# Designing a minibinder for an actinomycete N-acetyltransferase domain

The target is an N-acetyltransferase domain-containing protein from Actinomycetes, and the sequence used may represent just one domain of it.

Target sequence: MPQPVLRTARLIMQPLDESHVDLELALDTDPEVMQYVGGPAVDGAAVRRSHERRIALARQVDGLGFWMAFTHPEPSETTGEPVGLLMLPPAHGPDQPDDPRVADLGYRLARSAWGHGYAREAVTALLAHALETVGQTRVIAQTRSDNDRSRRLLEDVGLRYVRTFRSLDDPTDGPPDVEYEITADHRRHG

Starting binder, 65 residues: MRRYSRRERLYLRLFRRARVLAEGYADYEDLAEALAELFSPEEFRAFRASSYWRLFYRAFISVAP

Backbone model:
Amino acid sequence: MPQPVLRTARLIMQPLDESHVDLELALDTDPEVMQYVGGPAVDGAAVRRSHERRIALARQVDGLGFWMAFTHPEPSETTGEPVGLLMLPPAHGPDQPDDPRVADLGYRLARSAWGHGYAREAVTALLAHALETVGQTRVIAQTRSDNDRSRRLLEDVGLRYVRTFRSLDDPTDGPPDVEYEITADHRRHG
Amino acid sequence: MRRYSRRERLYLRLFRRARVLAEGYADYEDLAEALAELFSPEEFRAFRASSYWRLFYRAFISVAP
């Protein structure tokens, strides 16, 4: 099934398409947005390759993929203000062994959108979509252990800590990564 | 200072080479084909089965919290 538009009280989350590439550029080149994910992209060609990978992946999967979020437009406008990129691809490649339908949650918000609860609102909509509409059994998320804002958000929306680990390319002096998860069963009962 | 096992050192080399190669691809299937030709089948199979492959795949599809 194609990705649907997802609507919340304050947001319209549109499936990522070619019209969003300049917004992805603004996000991926912002040092504050990218501080916990390897720093800003080096140039626009790198961002366009990432955009193309996101679009290609979304065409190959059912209901998962990437969205660009906007606020609801004013009556005189056709598009609201950009909020950020929301990510929900499969947690594995198509050529991997069978697995129990696991999605990988990510998000990047424009700095102008921080502090309004938009990430929590968008992520809540993604979790409902993944677990109730698409029928995924699990959603995971990974972040740096010192990204306190993201960790609090993940816990607030119901994900539970699973493990601490280090990226292969990580020097020993930096903080490790953490993984969180939520399952369809746990969400209904807990 | 982090110390790497012999196997981890192998996976780090494969990971770094895979990242460089990936810069030229937008399609995962094309990249996977190219990687299969670049590495020995045994090394590639072992790397693909490791948790380090998942980190590589996640970076390639541009997912981050």

The site spans a target helix bearing R53 and R54, strands around D104, Y107 and Q142, and loops carrying H92 to D95 and S167 to T172. The starting binder meets it mainly through its first and fourth helices and its two ends. All structures and binding effects described here are computed predictions, not measurements.

Each variant is made from the best design so far, the incumbent, and compared with it. Changed residues always belong to the binder.

1. Y28→L and F60→W come together. Y28, in the second helix, lies against the target's P94 and D95 and hydrogen bonds to the latter, while F60, in the fourth, rests on target R53. The pair is predicted to impair binding and is dropped. No reliable placement emerges for the variant, and either change could be responsible.

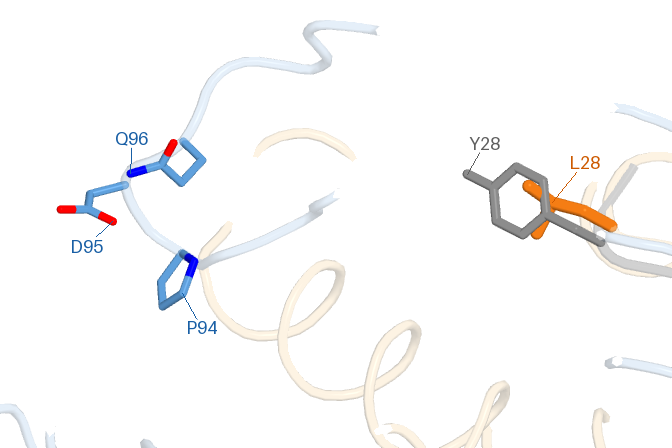
Y28→L near target P94, D95 and Q96, with the old side chain gray, the new one orange and target residues blue. The close-ups each come from a single predicted structure, whose polar contacts are dashed; the description keeps to bonds found in a majority of the models.

2. P65→I replaces the binder's terminal residue, which contacts target Q142 and T143. This is computed to be favorable, and the variant becomes the incumbent. Isoleucine nestles against target G106, Y107, T143 and L154, and its backbone hydrogen bonds to T143. A branched hydrophobic side chain probably fills this recess better than the compact proline ring.

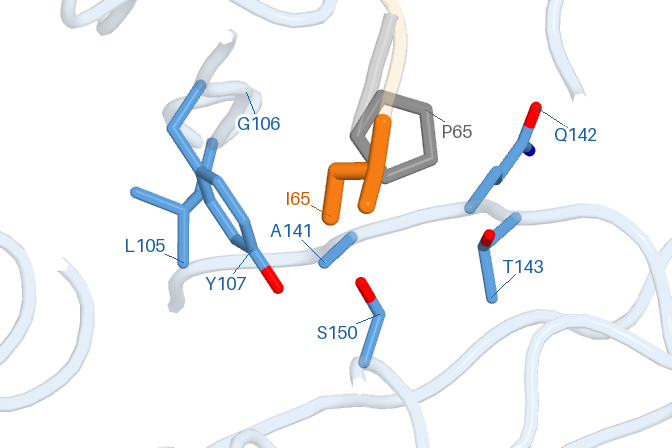
P65→I among target residues including G106, Y107, Q142 and T143.

3. E23→Q removes a charge from the first helix, where the glutamate only grazes target R49 and R53. Affinity is expected to fall sharply, so E23 stays. The variant cannot be placed with confidence. Attraction to the arginines may matter, but such faint contacts do not explain so large an effect.

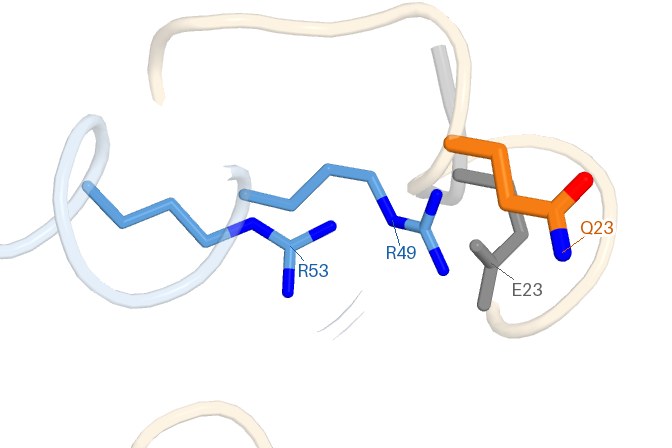
E23→Q beside target R49 and R53, with the variant overlaid on the incumbent's pose.

4. Y28→W, S51→G and A64→G are combined. In the incumbent, neither Y28 nor the loop residue S51 keeps a consistent hold on the target, while A64 touches target V37 and pairs its backbone with Y107. The combination is predicted to improve binding, and all three carry forward. W28 lies against target P94 and hydrogen bonds to D95, G51 stays clear, and G64 keeps the backbone pairing. Binder S62 also gains a backbone hydrogen bond to target R108. A broader ring or a more flexible tail could help, but the effects cannot be separated.

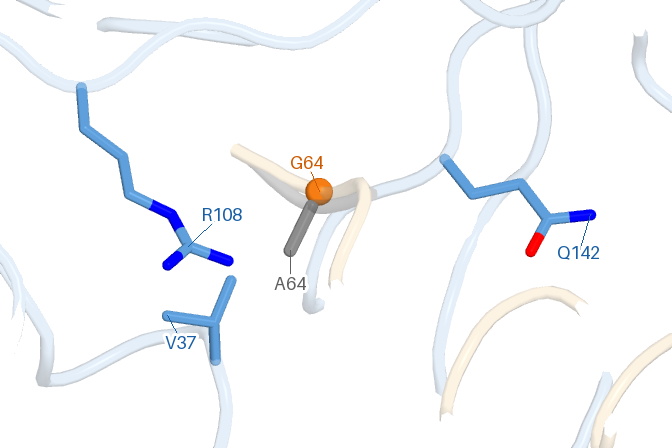
A64→G with target V37, R108 and Q142.

5. A22→V and E23→D alter neighbors in the first helix. The A22 backbone hydrogen bonds to target R53, and E23 brushes R49 and R53. The result is computed to be strongly unfavorable, leaving the incumbent in place. V22 keeps the backbone bond and D23 forms a salt bridge with target R49, but binder W28 loses its hold on target P94 and D95. Valine and aspartate both suit helices less well than the residues they replace, so a local distortion may outweigh the new bridge.

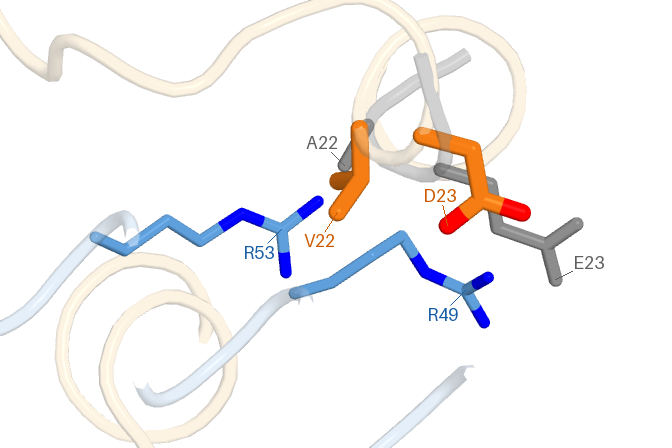
A22→V and E23→D beside target R49 and R53.

6. R58→H changes a fourth-helix residue that forms a salt bridge with target D104 and a hydrogen bond with Q142, lying against both. The change is expected to reduce affinity and is not kept. Histidine manages a hydrogen bond to D104 but loses Q142, and some contacts with the target's S167 to D170 loop disappear. The shorter side chain probably cannot span both partners.

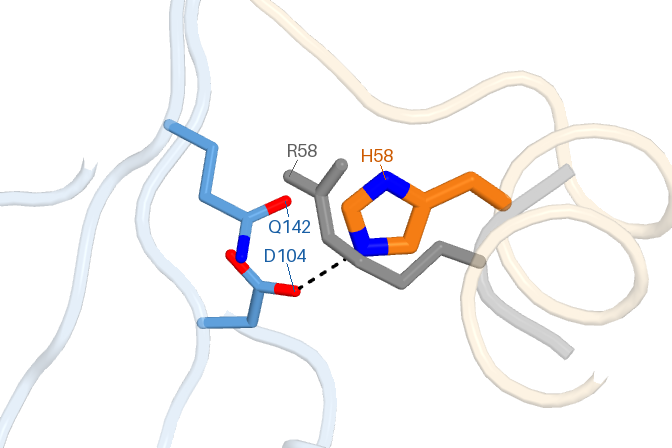
R58→H next to target D104 and Q142.

7. R54→M acts on the fourth helix, where the arginine touches target H92 and forms a salt bridge with E179, though it also sits near the positive R163. Binding is predicted to suffer badly, and R54 remains. The variant has no dependable pose. Methionine would relieve the repulsion, but arginine's polar interactions appear to be worth more.

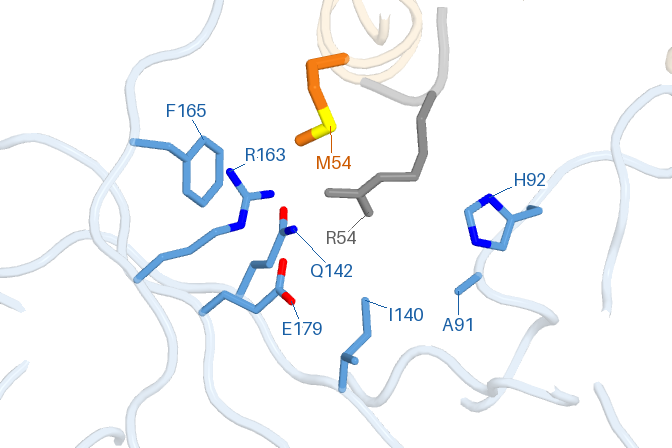
R54→M, overlaid on the incumbent's pose, near target residues including H92, R163 and E179.

8. A22→L and L55→F enlarge two side chains. A22 bonds through its backbone to target R53, and L55, in the fourth helix, contacts target F165. Together they are computed to be highly unfavorable, and both are discarded. L22 retains the backbone bond and F55 meets target L168, while binder R2 and Y4 lose hydrogen bonds to the backbone of that target loop. The added bulk may displace the loop, although neither change is tested alone.

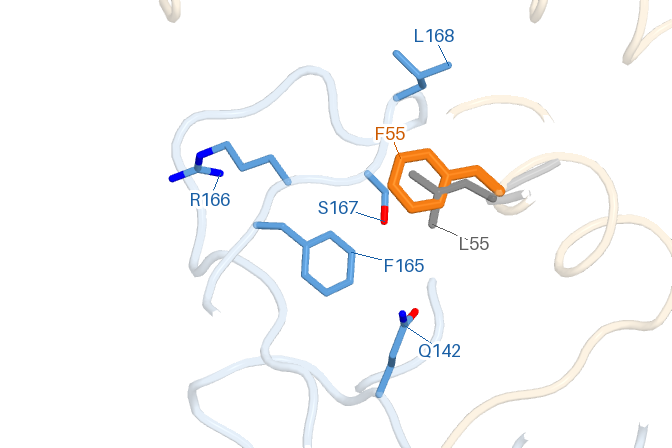
L55→F with target Q142 and F165 through L168.

9. E29→A trims a second-helix glutamate that lies against target P94. A large loss of affinity is expected, so the incumbent stands. The modelled complex is too uncertain to interpret. A lone proline contact hardly accounts for this, and the glutamate may also contribute through its charge or by supporting the binder's fold.

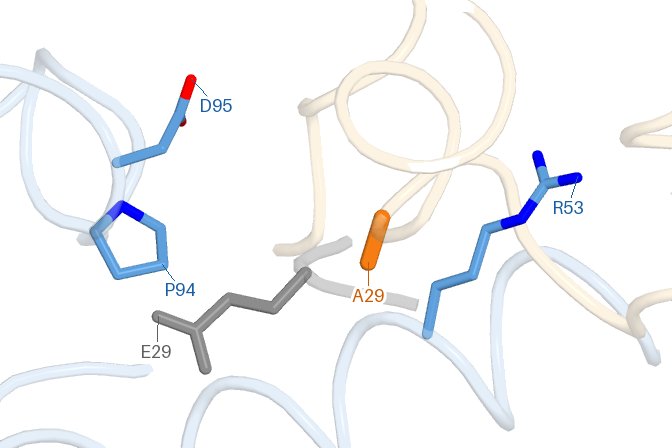
E29→A near target R53, P94 and D95, shown on the incumbent's pose.

10. A26→T adds a branch and a hydroxyl in the loop after the first helix, where alanine touches target E52. This is predicted to impair binding severely and is set aside. No trustworthy pose is found. The turn may have little room for a branched residue, though the contacts cannot confirm that.

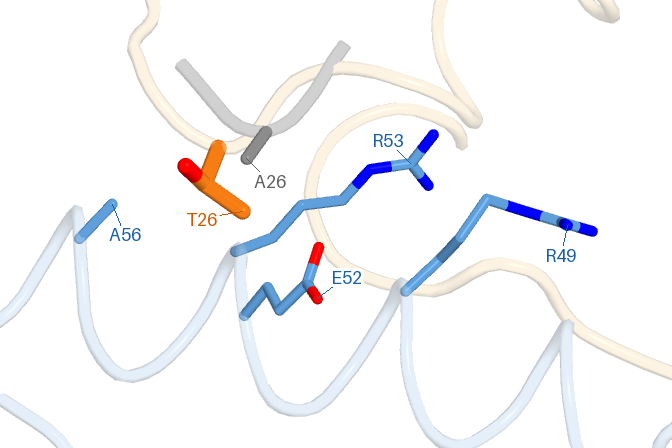
A26→T on the incumbent's pose, beside target R49, E52, R53 and A56.

11. E29→I and L55→I put isoleucine where the binder touches target P94 and F165, respectively. The pair is computed to be very unfavorable, and neither is retained. The binder's position becomes uncertain. Since losing E29 is already costly in variant 9, this says little about isoleucine at position 55.

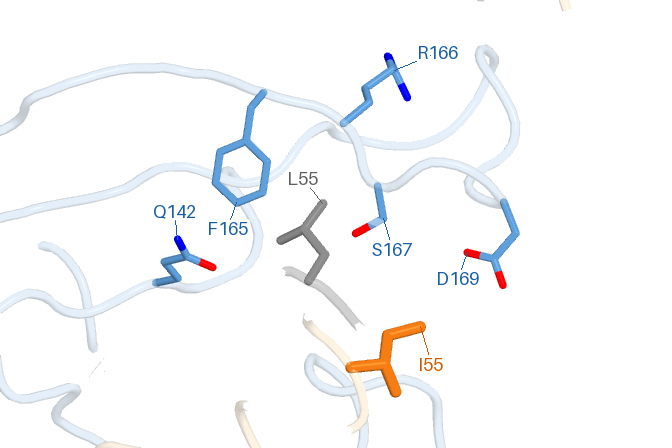
L55→I near target residues including F165, S167 and D169, overlaid on the incumbent's pose.

12. Y52→F, L55→A and I65→T arrive together. Y52, in the fourth helix, contacts target L168, L55 contacts F165, and I65 occupies the recess by Y107 and L154. These changes are expected to reduce affinity greatly, and the incumbent is unchanged. The prediction settles on no convincing arrangement. Shrinking two hydrophobic contacts at once is a plausible cause, but no single change can be blamed.

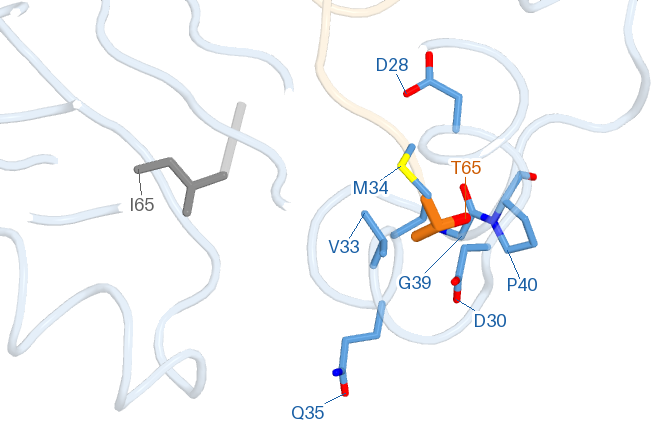
I65→T with the variant laid onto the incumbent's pose, and target residues including D28, V33, M34 and P40.

13. Y52→L and V63→L introduce leucines at separate patches. Y52 rests on target L168, and V63, in the tail, sits against M87, P89 and D104. Binding is predicted to improve, making this the new incumbent. Both leucines keep the same partners. Elsewhere, binder Y11 gains contact with target L168 and binder L55 with D169, while binder R54 loses its bridge to E179. A snugger hydrophobic fit is the likely benefit, though it could come from either leucine or both.

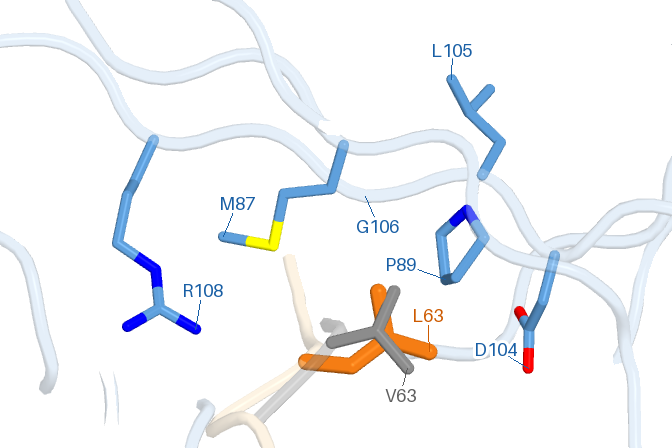
V63→L among target residues including M87, P89, D104 and R108.

14. Y57→R replaces a fourth-helix tyrosine that lies against target L57 and H92 and hydrogen bonds to the P90 backbone. The change is computed to be strongly unfavorable, so Y57 is kept. The variant finds no reliable pose. Arginine can donate hydrogen bonds too, but a flexible, charged chain is probably a poor substitute for a ring on this partly hydrophobic surface.

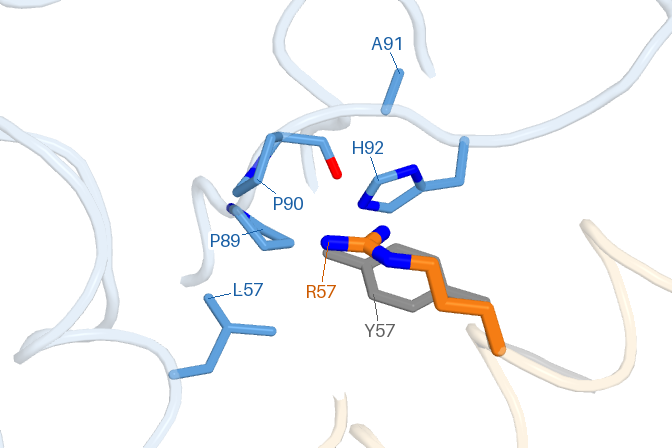
Y57→R on the incumbent's pose, with target L57 and P89 through H92.

15. Y11→F, R54→V and F60→W are made at once. Y11, in the first helix, touches target L168. R54 contacts target H92 and now bridges to D95 and D104, still near R163. F60 leans on target R53 and hydrogen bonds to it through the backbone. Affinity is expected to drop steeply, and none of the changes survives. The pose is unresolved. Removing R54 could be enough, given variant 7, and W60 has also appeared in an unfavorable pair, but neither is isolated here.

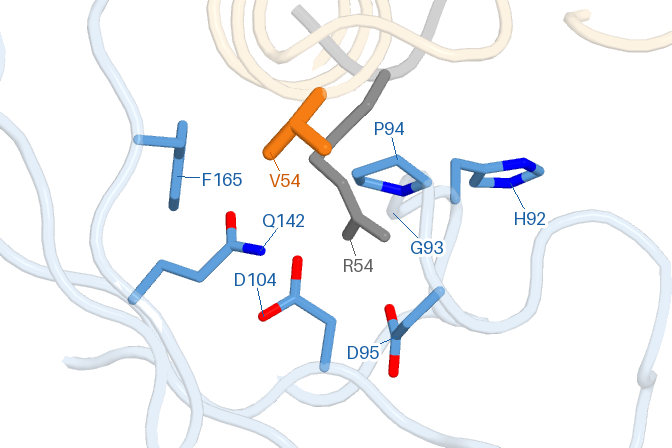
R54→V near target residues including H92, D95 and D104.

16. R58→Y swaps out the arginine that bridges to target D104 and touches Q142. Predicted binding is essentially unchanged, so the incumbent keeps R58. Tyrosine lies against both target residues and hydrogen bonds to each. Set beside histidine in variant 6, this suggests that reaching both partners matters more than carrying a positive charge.

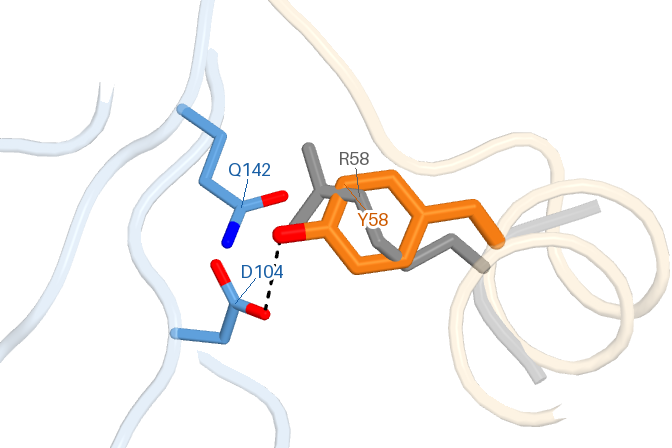
R58→Y next to target D104 and Q142.

17. L12→A, E29→Y and R54→K affect three helices. L12 contacts target L168 and D169, E29 now just skims Q60, and R54 touches H92 and bridges to D95 and D104. The set is predicted to impair binding heavily and is rejected. No credible pose results. Lysine preserves the charge but lacks arginine's broad hydrogen-bonding group, yet the loss of L12 or E29 could equally explain the outcome.

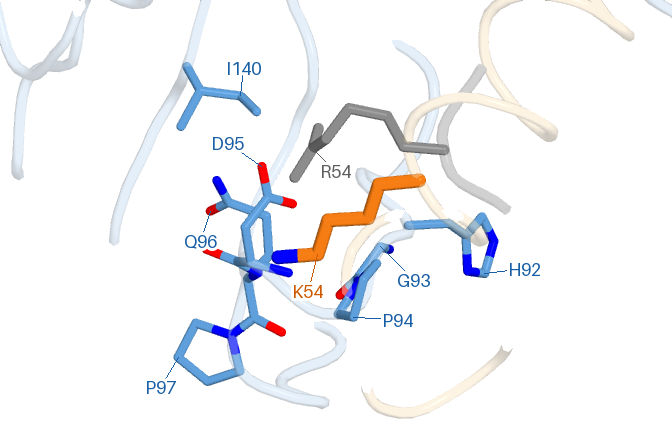
R54→K, overlaid on the incumbent's pose, near target H92 through P97 and I140.

18. L55→K puts a positive charge in the fourth helix, where leucine touches target D169. The change is expected to enhance affinity and joins the incumbent. Lysine lies along target S167 and D169 and forms salt bridges with D169 and D170. Its hydrocarbon stem probably preserves the packing while its charged tip complements the acidic loop.

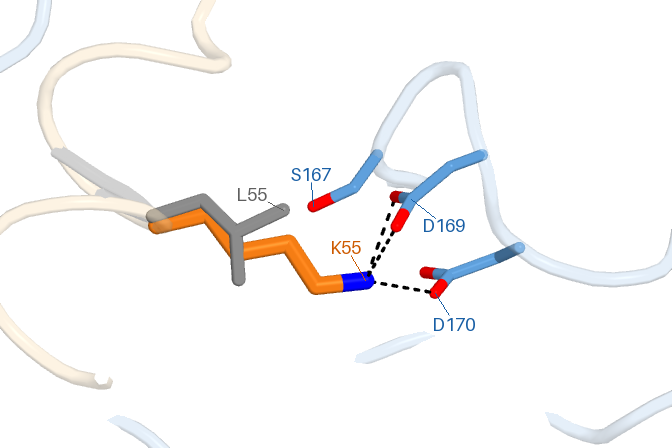
L55→K with target S167, D169 and D170.

The best design overall is variant 18, which carries Y28→W, S51→G, Y52→L, L55→K, V63→L, A64→G and P65→I. It is predicted to bind far better than the starting design, and its interface is modelled with confidence.

Final binder: MRRYSRRERLYLRLFRRARVLAEGYADWEDLAEALAELFSPEEFRAFRASGLWRKFYRAFISLGI

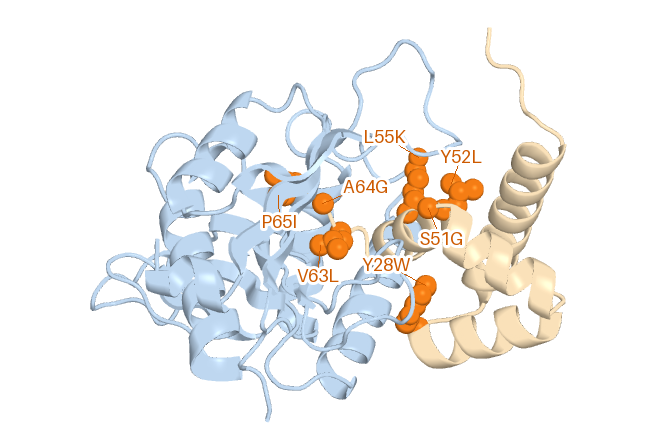
The final complex, with the target pale blue, the binder pale orange and side chains that differ from the start as orange spheres.

## What this target wants from a binder

The predictions favor a tail with hydrophobic side chains and an available backbone. Binder I61 contacts target L57, F66 and P89, L63 meets M87 and P89, and I65 sits by Y107 and L154. The backbones of binder S62 and G64 hydrogen bond to target R108 and Y107, respectively. Of these residues, only I65 has its benefit shown by a single change.

Along the fourth helix, they favor an aromatic ring at position 57 against target L57 and H92, and a long hydrogen-bonding residue at 58, arginine or tyrosine, that reaches D104 and Q142. At the target's L168 to D170 loop, the favored arrangement is nonpolar contact with L168, supplied by binder Y11, L12 and L52, together with lysine at 55 for the aspartates. Target R53 is held by binder F60 and I61 and by the backbones of A22 and Y25.

The predictions argue against shortening position 58 to histidine, putting arginine at 57, or enlarging A22 or A26, although A22 is only changed in combination. They also favor keeping binder E23, E29 and R54, even though the glutamates make little direct contact and R54 shows no salt bridge in the final model. Every variant that replaces one of them is computed to be much less favorable, so sparse contacts do not mean that a position is free to change.